Q: The target is an HPr family phosphocarrier protein from Eubacteriales: MKIMRIKLNTLNDANSLVKSIDKYNYDIDAVCGRYVIDAKSIMGLLSLGIPKEIFIVIHTNNKDVISKFEEDISKWKVEE

The starting nanobody, numbered sequentially along the chain, is: EVQLVESGGGLVQAGGSLRLSCVASGISYFTFFLAWYRQPPGNERDWVATIRSSKTIYADSVKGRFTVSRDNAKNTLYLQMNSLEPEDTATYYCWDLRFGIWGQGTLVTVSS

Backbone model:
Amino acid sequence: MKIMRIKLNTLNDANSLVKSIDKYNYDIDAVCGRYVIDAKSIMGLLSLGIPKEIFIVIHTNNKDVISKFEEDISKWKVEE
Amino acid sequence: EVQLVESGGGLVQAGGSLRLSCVASGISYFTFFLAWYRQPPGNERDWVATIRSSKTIYADSVKGRFTVSRDNAKNTLYLQMNSLEPEDTATYYCWDLRFGIWGQGTLVTVSS
Repeated sequence: MKIMRIKLNTLNDANSLVKSIDKYNYDIDAVCGRYVIDAKSIMGLLSLGIPKEIFIVIHTNNKDVISKFEEDISKWKVEE
Repeated sequence: EVQLVESGGGLVQAGGSLRLSCVASGISYFTFFLAWYRQPPGNERDWVATIRSSKTIYADSVKGRFTVSRDNAKNTLYLQMNSLEPEDTATYYCWDLRFGIWGQGTLVTVSS
């Protein structure tokens, strides 16, 4: 399991994120404060309030999947 | 101050069972996003299970053998490990996303 911090600035960012990750057959959480929602749910993401920084989490130990997932979300990633 | 303390590790024969505990202090209830990890000797930490809200998610290697539960009155997360195999030998950690903290770990050794 790898946890990454991303920022969604616009509705288009949220839509693009969902399109990028929908192909993964794994549980993917978006976490903001005390809220945990399905990151594949556009309505869930919008309910968090955009613009927003969130943690995104893919539940797997498959290193190849994690690497591909990190690449797919890289344009929204916040480095700290 | 928030702390996580794992316990219940020990030596067990293959096929055996063990229950680990993770006690949180410094908060009234566990946070909504908790996980178990393990680190086999000489290897990286592996994700074992996540519990959040009412849903629990397990790594494929432990599905059907391990069960997570919690006791909110005791502020304790449990990991019930059944049908243990030598490859389950590791130091087991609980982890909390909200505070970004790890416990000190508890060692589980599974002998053949």

A: All structures and binding changes here are computed predictions, not experimental observations.

Q: What does F33M/T50W/R52G/K55H do in the first trial?

A: Predicted binding is greatly reduced, and the model cannot place the nanobody reliably. Originally, binder Phe33 in CDR1 lies against the target's Met1, Asp29, Val31, Val36, Val57 and His59. In CDR2, Thr50 hydrogen-bonds to target His59, while Arg52 and Lys55 form salt bridges with target Asp29 and Asp27, respectively. All are replaced together, so no single change can be blamed.

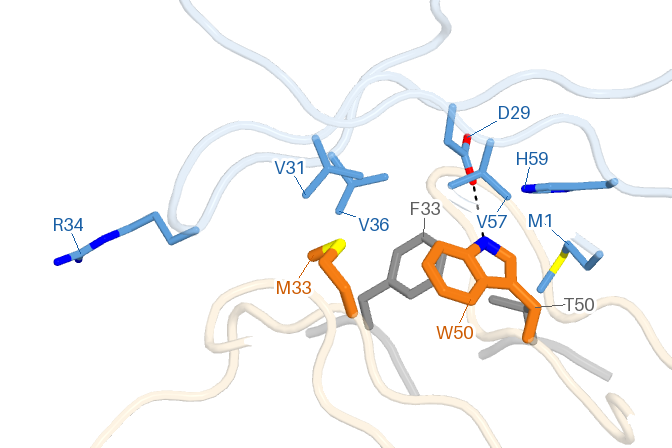
F33M and T50W near target Val31, Val36 and His59, with old side chains gray, new ones orange and target residues blue. Here and below, any dashes link polar atoms that lie close in one sampled model; the description keeps to bonds found in a majority of the models.

Q: And F33Y/T50F/K55N/I57H?

A: The calculation strongly disfavors it, again without a dependable pose. Binder Phe50 cannot make the threonine's hydrogen bond, and Asn55 lacks the lysine's charge. Either might matter, as might replacing Phe33 or Ile57.

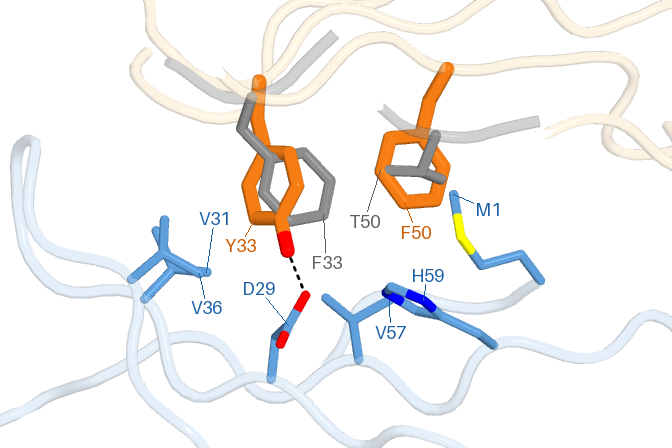
F33Y and T50F near target Asp29, Val31 and His59.

Q: What about I57A alone, in CDR2?

A: The nanobody is more likely to bind, by the model, and this becomes the running best. Binder Ile57 touched target Asp27 and His59, whereas alanine touches only His59. Binder Arg52 takes over the salt bridge to Asp27 from Lys55, Trp95 reaches target Met1, and Phe33 loses target Asp29. A smaller side chain may fit this polar spot more comfortably.

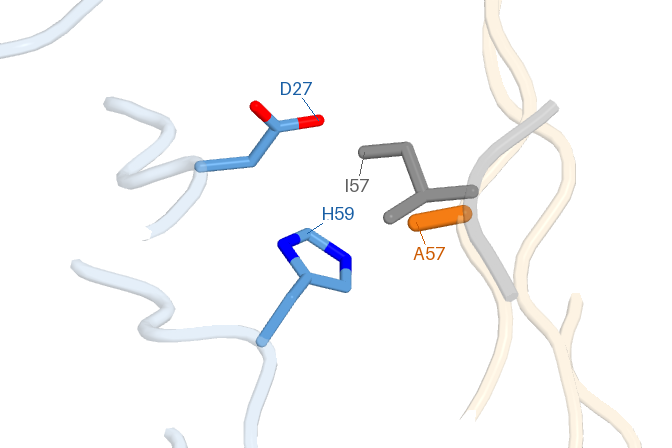
I57A beside target Asp27 and His59.

Q: On that background, how does F30S/K55R/L97M/R98Y fare?

A: Predicted binding is improved, and all four changes carry forward. Binder Arg55 forms a salt bridge with target Asp29, which the lysine only grazed. In CDR3, Met97 keeps leucine's contacts with target Ile3 and Val31 and adds target Phe55. Binder Tyr98 settles against target Gly33 and Arg34, where the arginine had no lasting contact and may have faced charge repulsion. Binder Ser30 merely brushes Arg34. The credit cannot be divided among them.

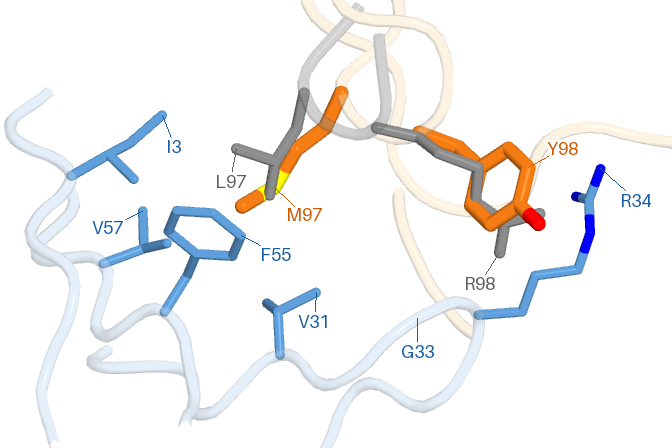
L97M and R98Y near target Ile3, Val31, Gly33, Arg34 and Phe55.

Q: What follows from M97Y?

A: It is disfavored relative to the running best. Binder Tyr97 meets the same target residues as methionine, namely Ile3, Val31 and Phe55, so the contacts do not explain the loss. A flexible chain may mold to this hydrophobic patch better than a rigid ring.

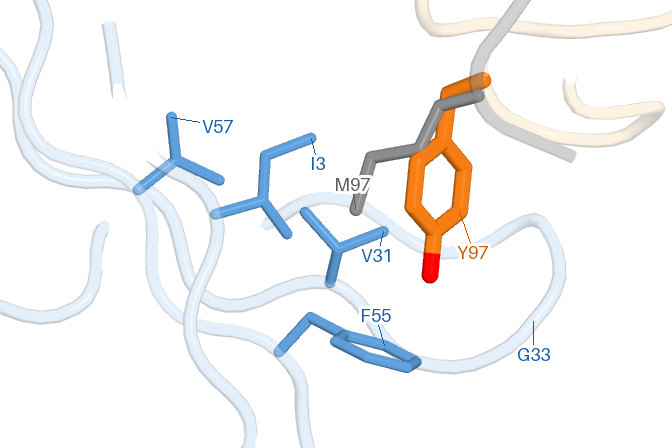
M97Y beside target Ile3, Val31 and Phe55.

Q: How does F32W/S53R/Y98G/F99I compare?

A: By the model, it is far less likely to bind. Binder Trp32 still rests against target Arg34, as phenylalanine did, but Gly98 gives up the tyrosine's contacts with target Gly33 and Arg34. Binder Arg53 only skims the target, and Ile99 loses a faint contact. Uncovering that target loop is a plausible cost, though the trial does not isolate it.

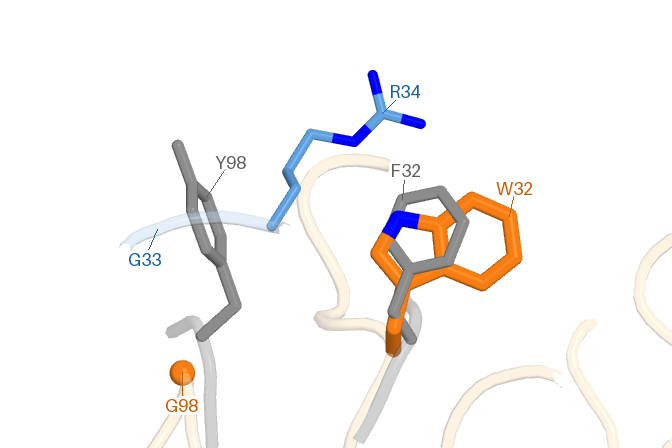
F32W and Y98G near target Gly33 and Arg34.

Q: What happens with F32G/R52I/R55K/Y98E?

A: Predicted binding falls sharply. Binder Gly32 and Glu98 both lose hold of target Arg34, despite the glutamate's complementary charge. Binder Ile52 keeps target Val36 but cannot form arginine's salt bridges, and Thr50 loses its hydrogen bond. Binder Lys55 now pairs with target Asp27 and Asp29, apparently without making up for the losses.

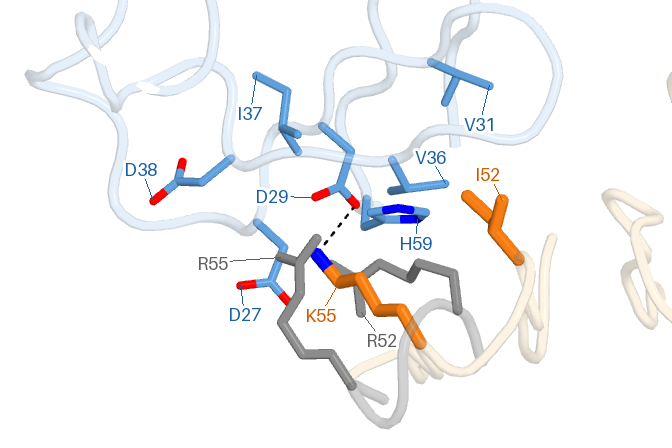
R52I and R55K near target Asp27, Asp29 and Val36.

Q: And Y29R/F32I/F33Y/T50I?

A: This set is heavily disfavored. Binder Tyr33 hydrogen-bonds to target Asp29 and His59 but loses phenylalanine's contacts with target Met1 and Val57. Binder Ile50 touches Met1 and His59, yet has no hydroxyl for the threonine's hydrogen bond. Target Arg34 keeps contact with binder Ile32, is grazed by Arg29 and loses Tyr98. New hydrogen bonds need not repay what is given up.

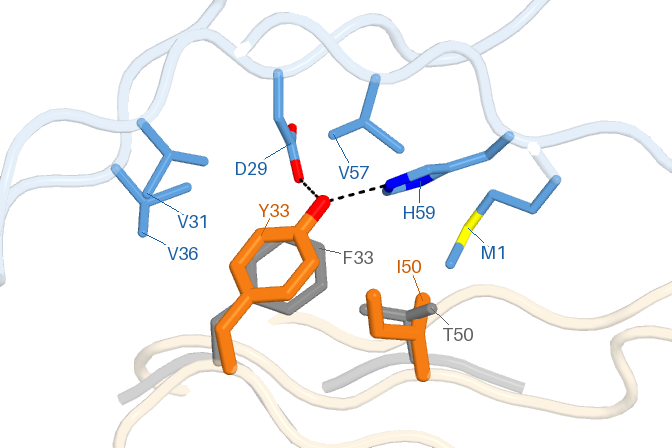
F33Y and T50I near target Met1, Asp29 and His59.

Q: What does the model make of Y29A/F33A/R52L/R55F?

A: It finds binding much less likely and offers no trustworthy pose. Binder Ala33 lacks the ring that covered the target's valines, while Leu52 and Phe55 remove the positive charges facing its aspartates. Both hydrophobic and electrostatic support probably suffer.

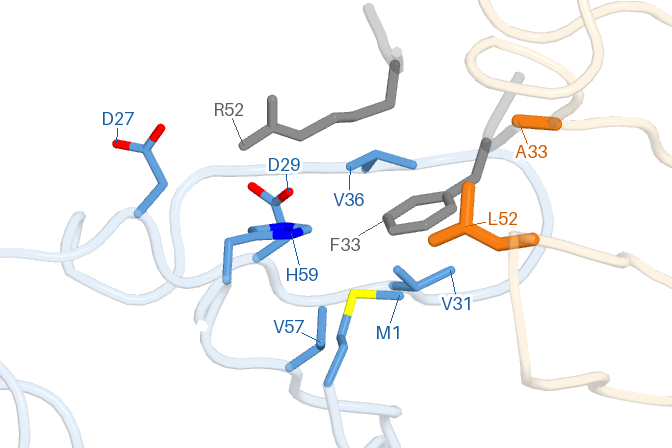
F33A and R52L near target Asp27, Asp29, Val31 and Val36.

Q: How about Y29L/S30G/F33Y/R55S?

A: Predicted binding is reduced. Binder Tyr33 again hydrogen-bonds to target Asp29 and His59 while losing target Met1, and binder Ser55 drops the salt bridge to Asp29. Binder Leu29 and Gly30 make no lasting contact. The decline is milder than with the previous Tyr33 set, perhaps because Thr50 and Phe32 remain.

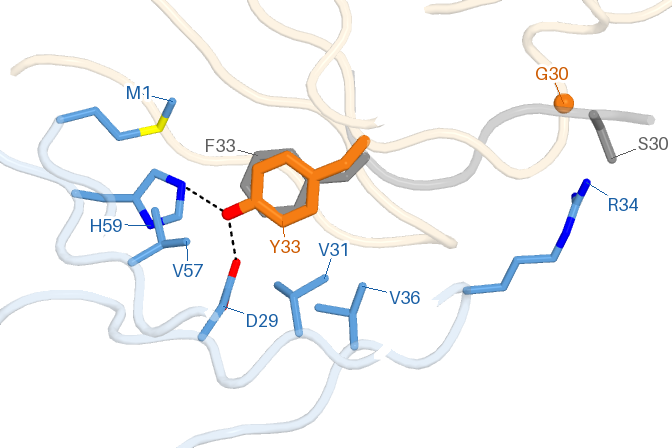
F33Y and S30G near target Asp29, Arg34 and His59.

Q: Where does Y29W/A57N/W95L/M97W land?

A: The calculation disfavors it by a wide margin. In CDR3, Leu95 loses the tryptophan's contacts with target Met1 and Ile3, while Trp97 meets the same residues as methionine. Binder Asn57 adds a hydrogen bond to target Asp27, and Trp29 stays off the interface. Lost cover at position 95 or awkward bulk at 97 could be responsible.

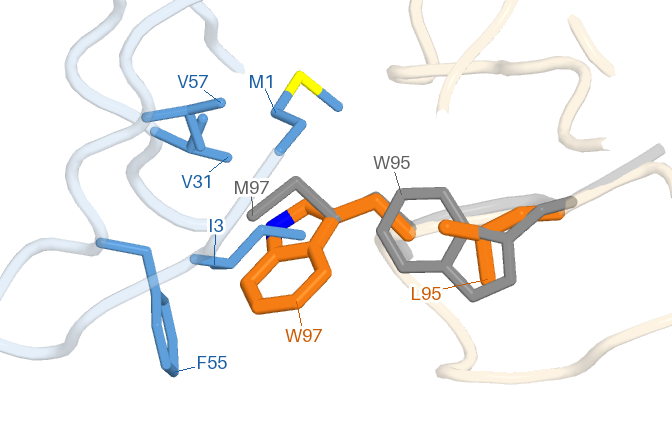
M97W and W95L near target Met1, Ile3, Val31 and Phe55.

Q: What does A57S do by itself?

A: Predicted binding is essentially unchanged, so alanine stays. Binder Ser57 keeps target His59 and hydrogen-bonds to target Asp27, but binder Arg52 loses its salt bridge to that aspartate. These effects may roughly cancel, and either small residue seems to fit.

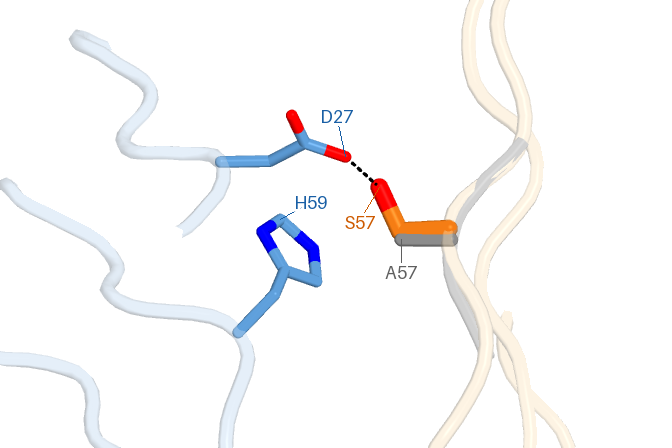
A57S beside target Asp27 and His59.

Q: And Y29F/F33M/T50A/Y98T?

A: This variant is much less likely to bind, by the model. Binder Met33 touches target Met1, Asp29 and His59 but leaves the valines that phenylalanine covered. Binder Ala50 loses the hydrogen bond to His59, and Thr98 loses target Gly33 and Arg34. Binder Phe29, like the tyrosine, makes no lasting contact. The weakening is probably spread across several sites.

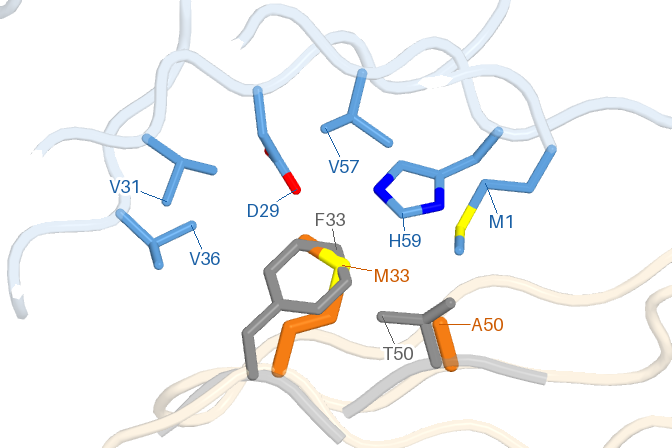
F33M and T50A near target Met1, Val31, Val36 and His59.

Q: What comes of Y29G/F32L/R52D/S53T?

A: It is strongly disfavored, and no convincing complex emerges. Binder Asp52 puts a negative charge where arginine paired with target Asp27 and Asp29, so repulsion is a reasonable suspect. Binder Leu32 also removes the ring that lay against target Arg34.

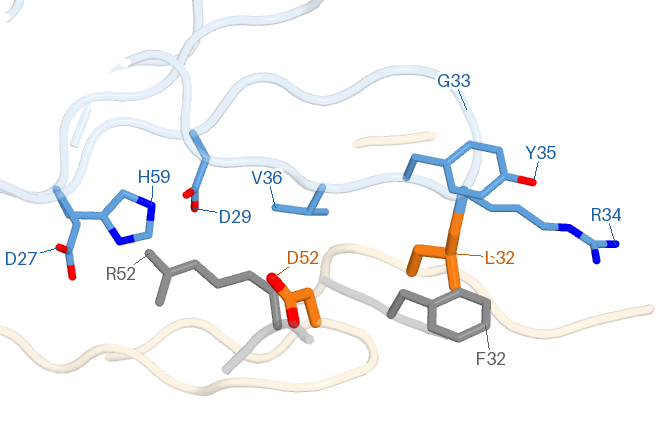
R52D and F32L near target Asp27, Asp29 and Arg34.

Q: How does M97I fare?

A: The model makes it less likely to bind. Binder Ile97 retains target Ile3, Val31 and Phe55, so the contacts again offer no explanation. Taken with the tyrosine result, this suggests that methionine's unbranched, adaptable shape matters beyond being hydrophobic.

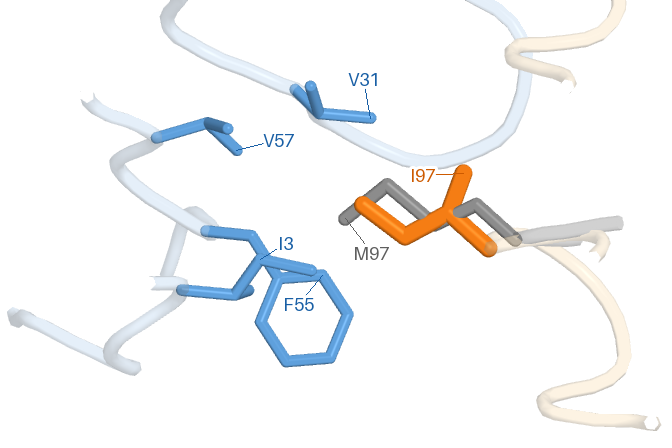
M97I beside target Ile3, Val31 and Phe55.

Q: What about Y29W/F32V/F33I/Y98K?

A: Predicted binding declines. Binder Val32 and Lys98 both lose target Arg34, and Ile33 only skims the surface that phenylalanine covered. Binder Trp29 remains out of contact. The smaller aliphatic residues seem to lack the reach of the rings, and lysine may be repelled by Arg34.

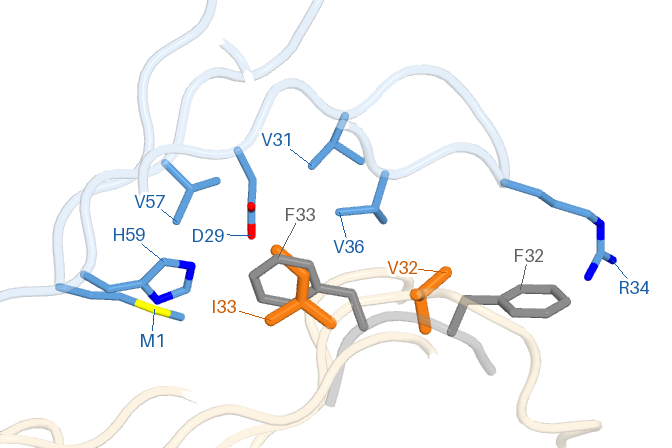
F33I and F32V near target Val31, Arg34 and Val36.

Q: What is the outcome of S30L/F33V/A57V/M97F?

A: There is a large reduction in predicted binding, and the nanobody shifts on the target. Binder Val33 keeps only target Val31 and Val36, while Phe97 trades target Ile3 for target Val57. Binder Val57 loses target His59, Leu30 makes no lasting contact, and Arg55 loses its salt bridge. New framework contacts in the shifted pose do not appear to compensate.

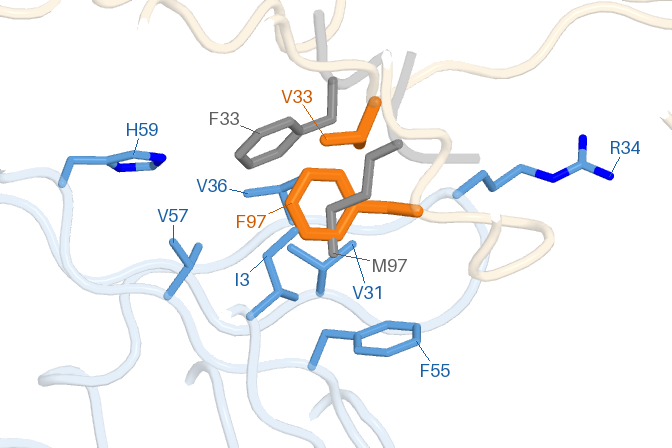
F33V and M97F near target Ile3, Val31, Val36 and Phe55.

Q: And Y29V/T31G/S53G/T56M?

A: The calculation favors it, and it becomes the running best. Binder Val29 and Gly53 have no lasting target contact, while Gly31 and Met56 only brush target Arg34 and Asp27, respectively, just as before. Elsewhere, binder Ala57 gains target Asp27 and Met97 gains target Val57. The changed residues' own contacts do not explain the gain, though the glycines might let the loops settle better.

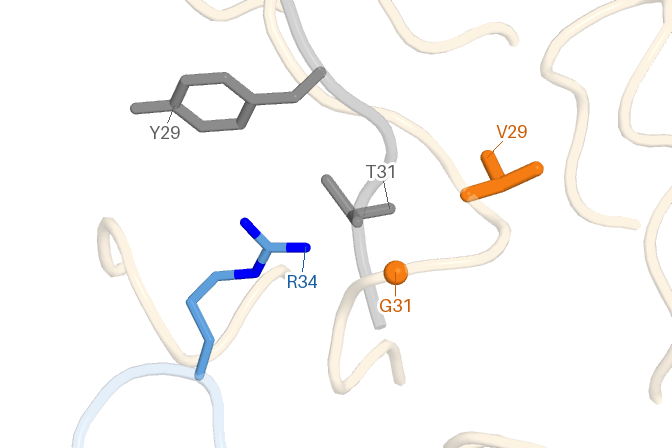
T31G and Y29V near target Arg34, with the old binder laid onto the new pose.

Q: What does R52T do on that background?

A: Predicted binding is reduced, so arginine stays. Binder Thr52 keeps target Val36 but loses the salt bridges to target Asp27 and Asp29. Binder Arg55 picks up Asp27, apparently an incomplete substitute. This single change supports a long, positively charged side chain at position 52.

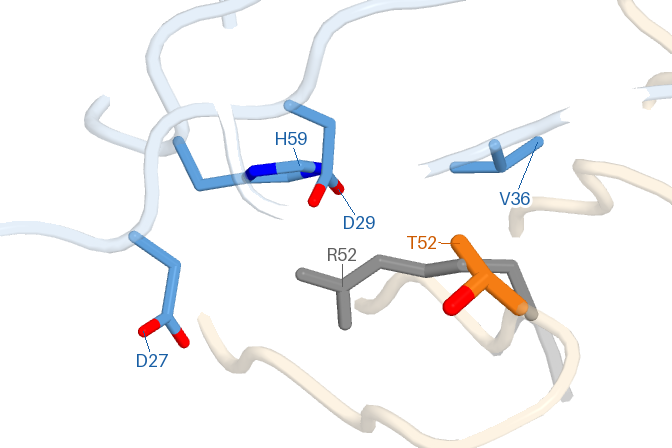
R52T beside target Asp27, Asp29 and Val36.

Q: Which design is best overall?

A: The one combining I57A, F30S/K55R/L97M/R98Y and Y29V/T31G/S53G/T56M. It is far more likely to bind than the starting nanobody, by the model, and its interface is predicted with confidence.

Its sequence is: EVQLVESGGGLVQAGGSLRLSCVASGISVSGFFLAWYRQPPGNERDWVATIRGSRMAYADSVKGRFTVSRDNAKNTLYLQMNSLEPEDTATYYCWDMYFGIWGQGTLVTVSS

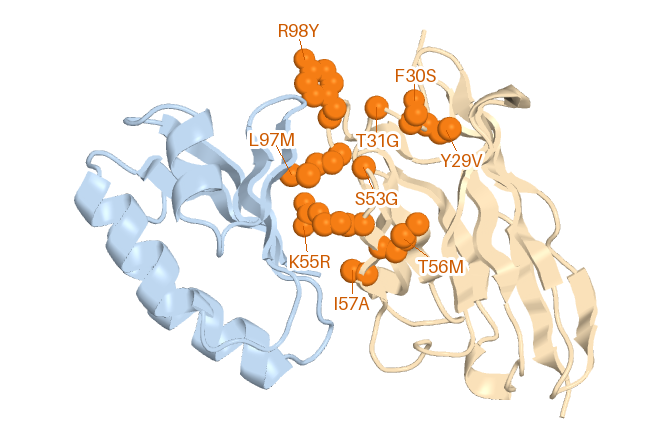
The whole final complex, with the target pale blue, the binder pale orange and side chains that differ from the start as orange spheres.

Q: What does this target want from a binder?

A: The predictions favor hydrophobic cover for the target's strands, with positive charge facing the neighboring aspartates. Binder Phe33 covers target Met1, Val31, Val36 and His59, Trp95 meets target Ile3, and flexible Met97 spans target Ile3, Val31, Phe55 and Val57. Binder Arg52 pairs with target Asp27 and Asp29, supported by Arg55, and position 57 does well with small alanine or serine.

Aromatic binder Phe32 and Tyr98 lie against the target's Arg34 loop, and Thr50 hydrogen-bonds to target His59. Framework Tyr37 and Trp47 touch target Met1, with Trp47 extending along target His59 to Asn61, though neither binder residue is varied.

The calculations argue most directly against threonine at binder position 52, tyrosine or isoleucine at 97, and the original isoleucine at 57. Replacing binder Phe32, Phe33, Thr50, Trp95 or Tyr98 also looks best avoided, although that evidence comes only from combined changes.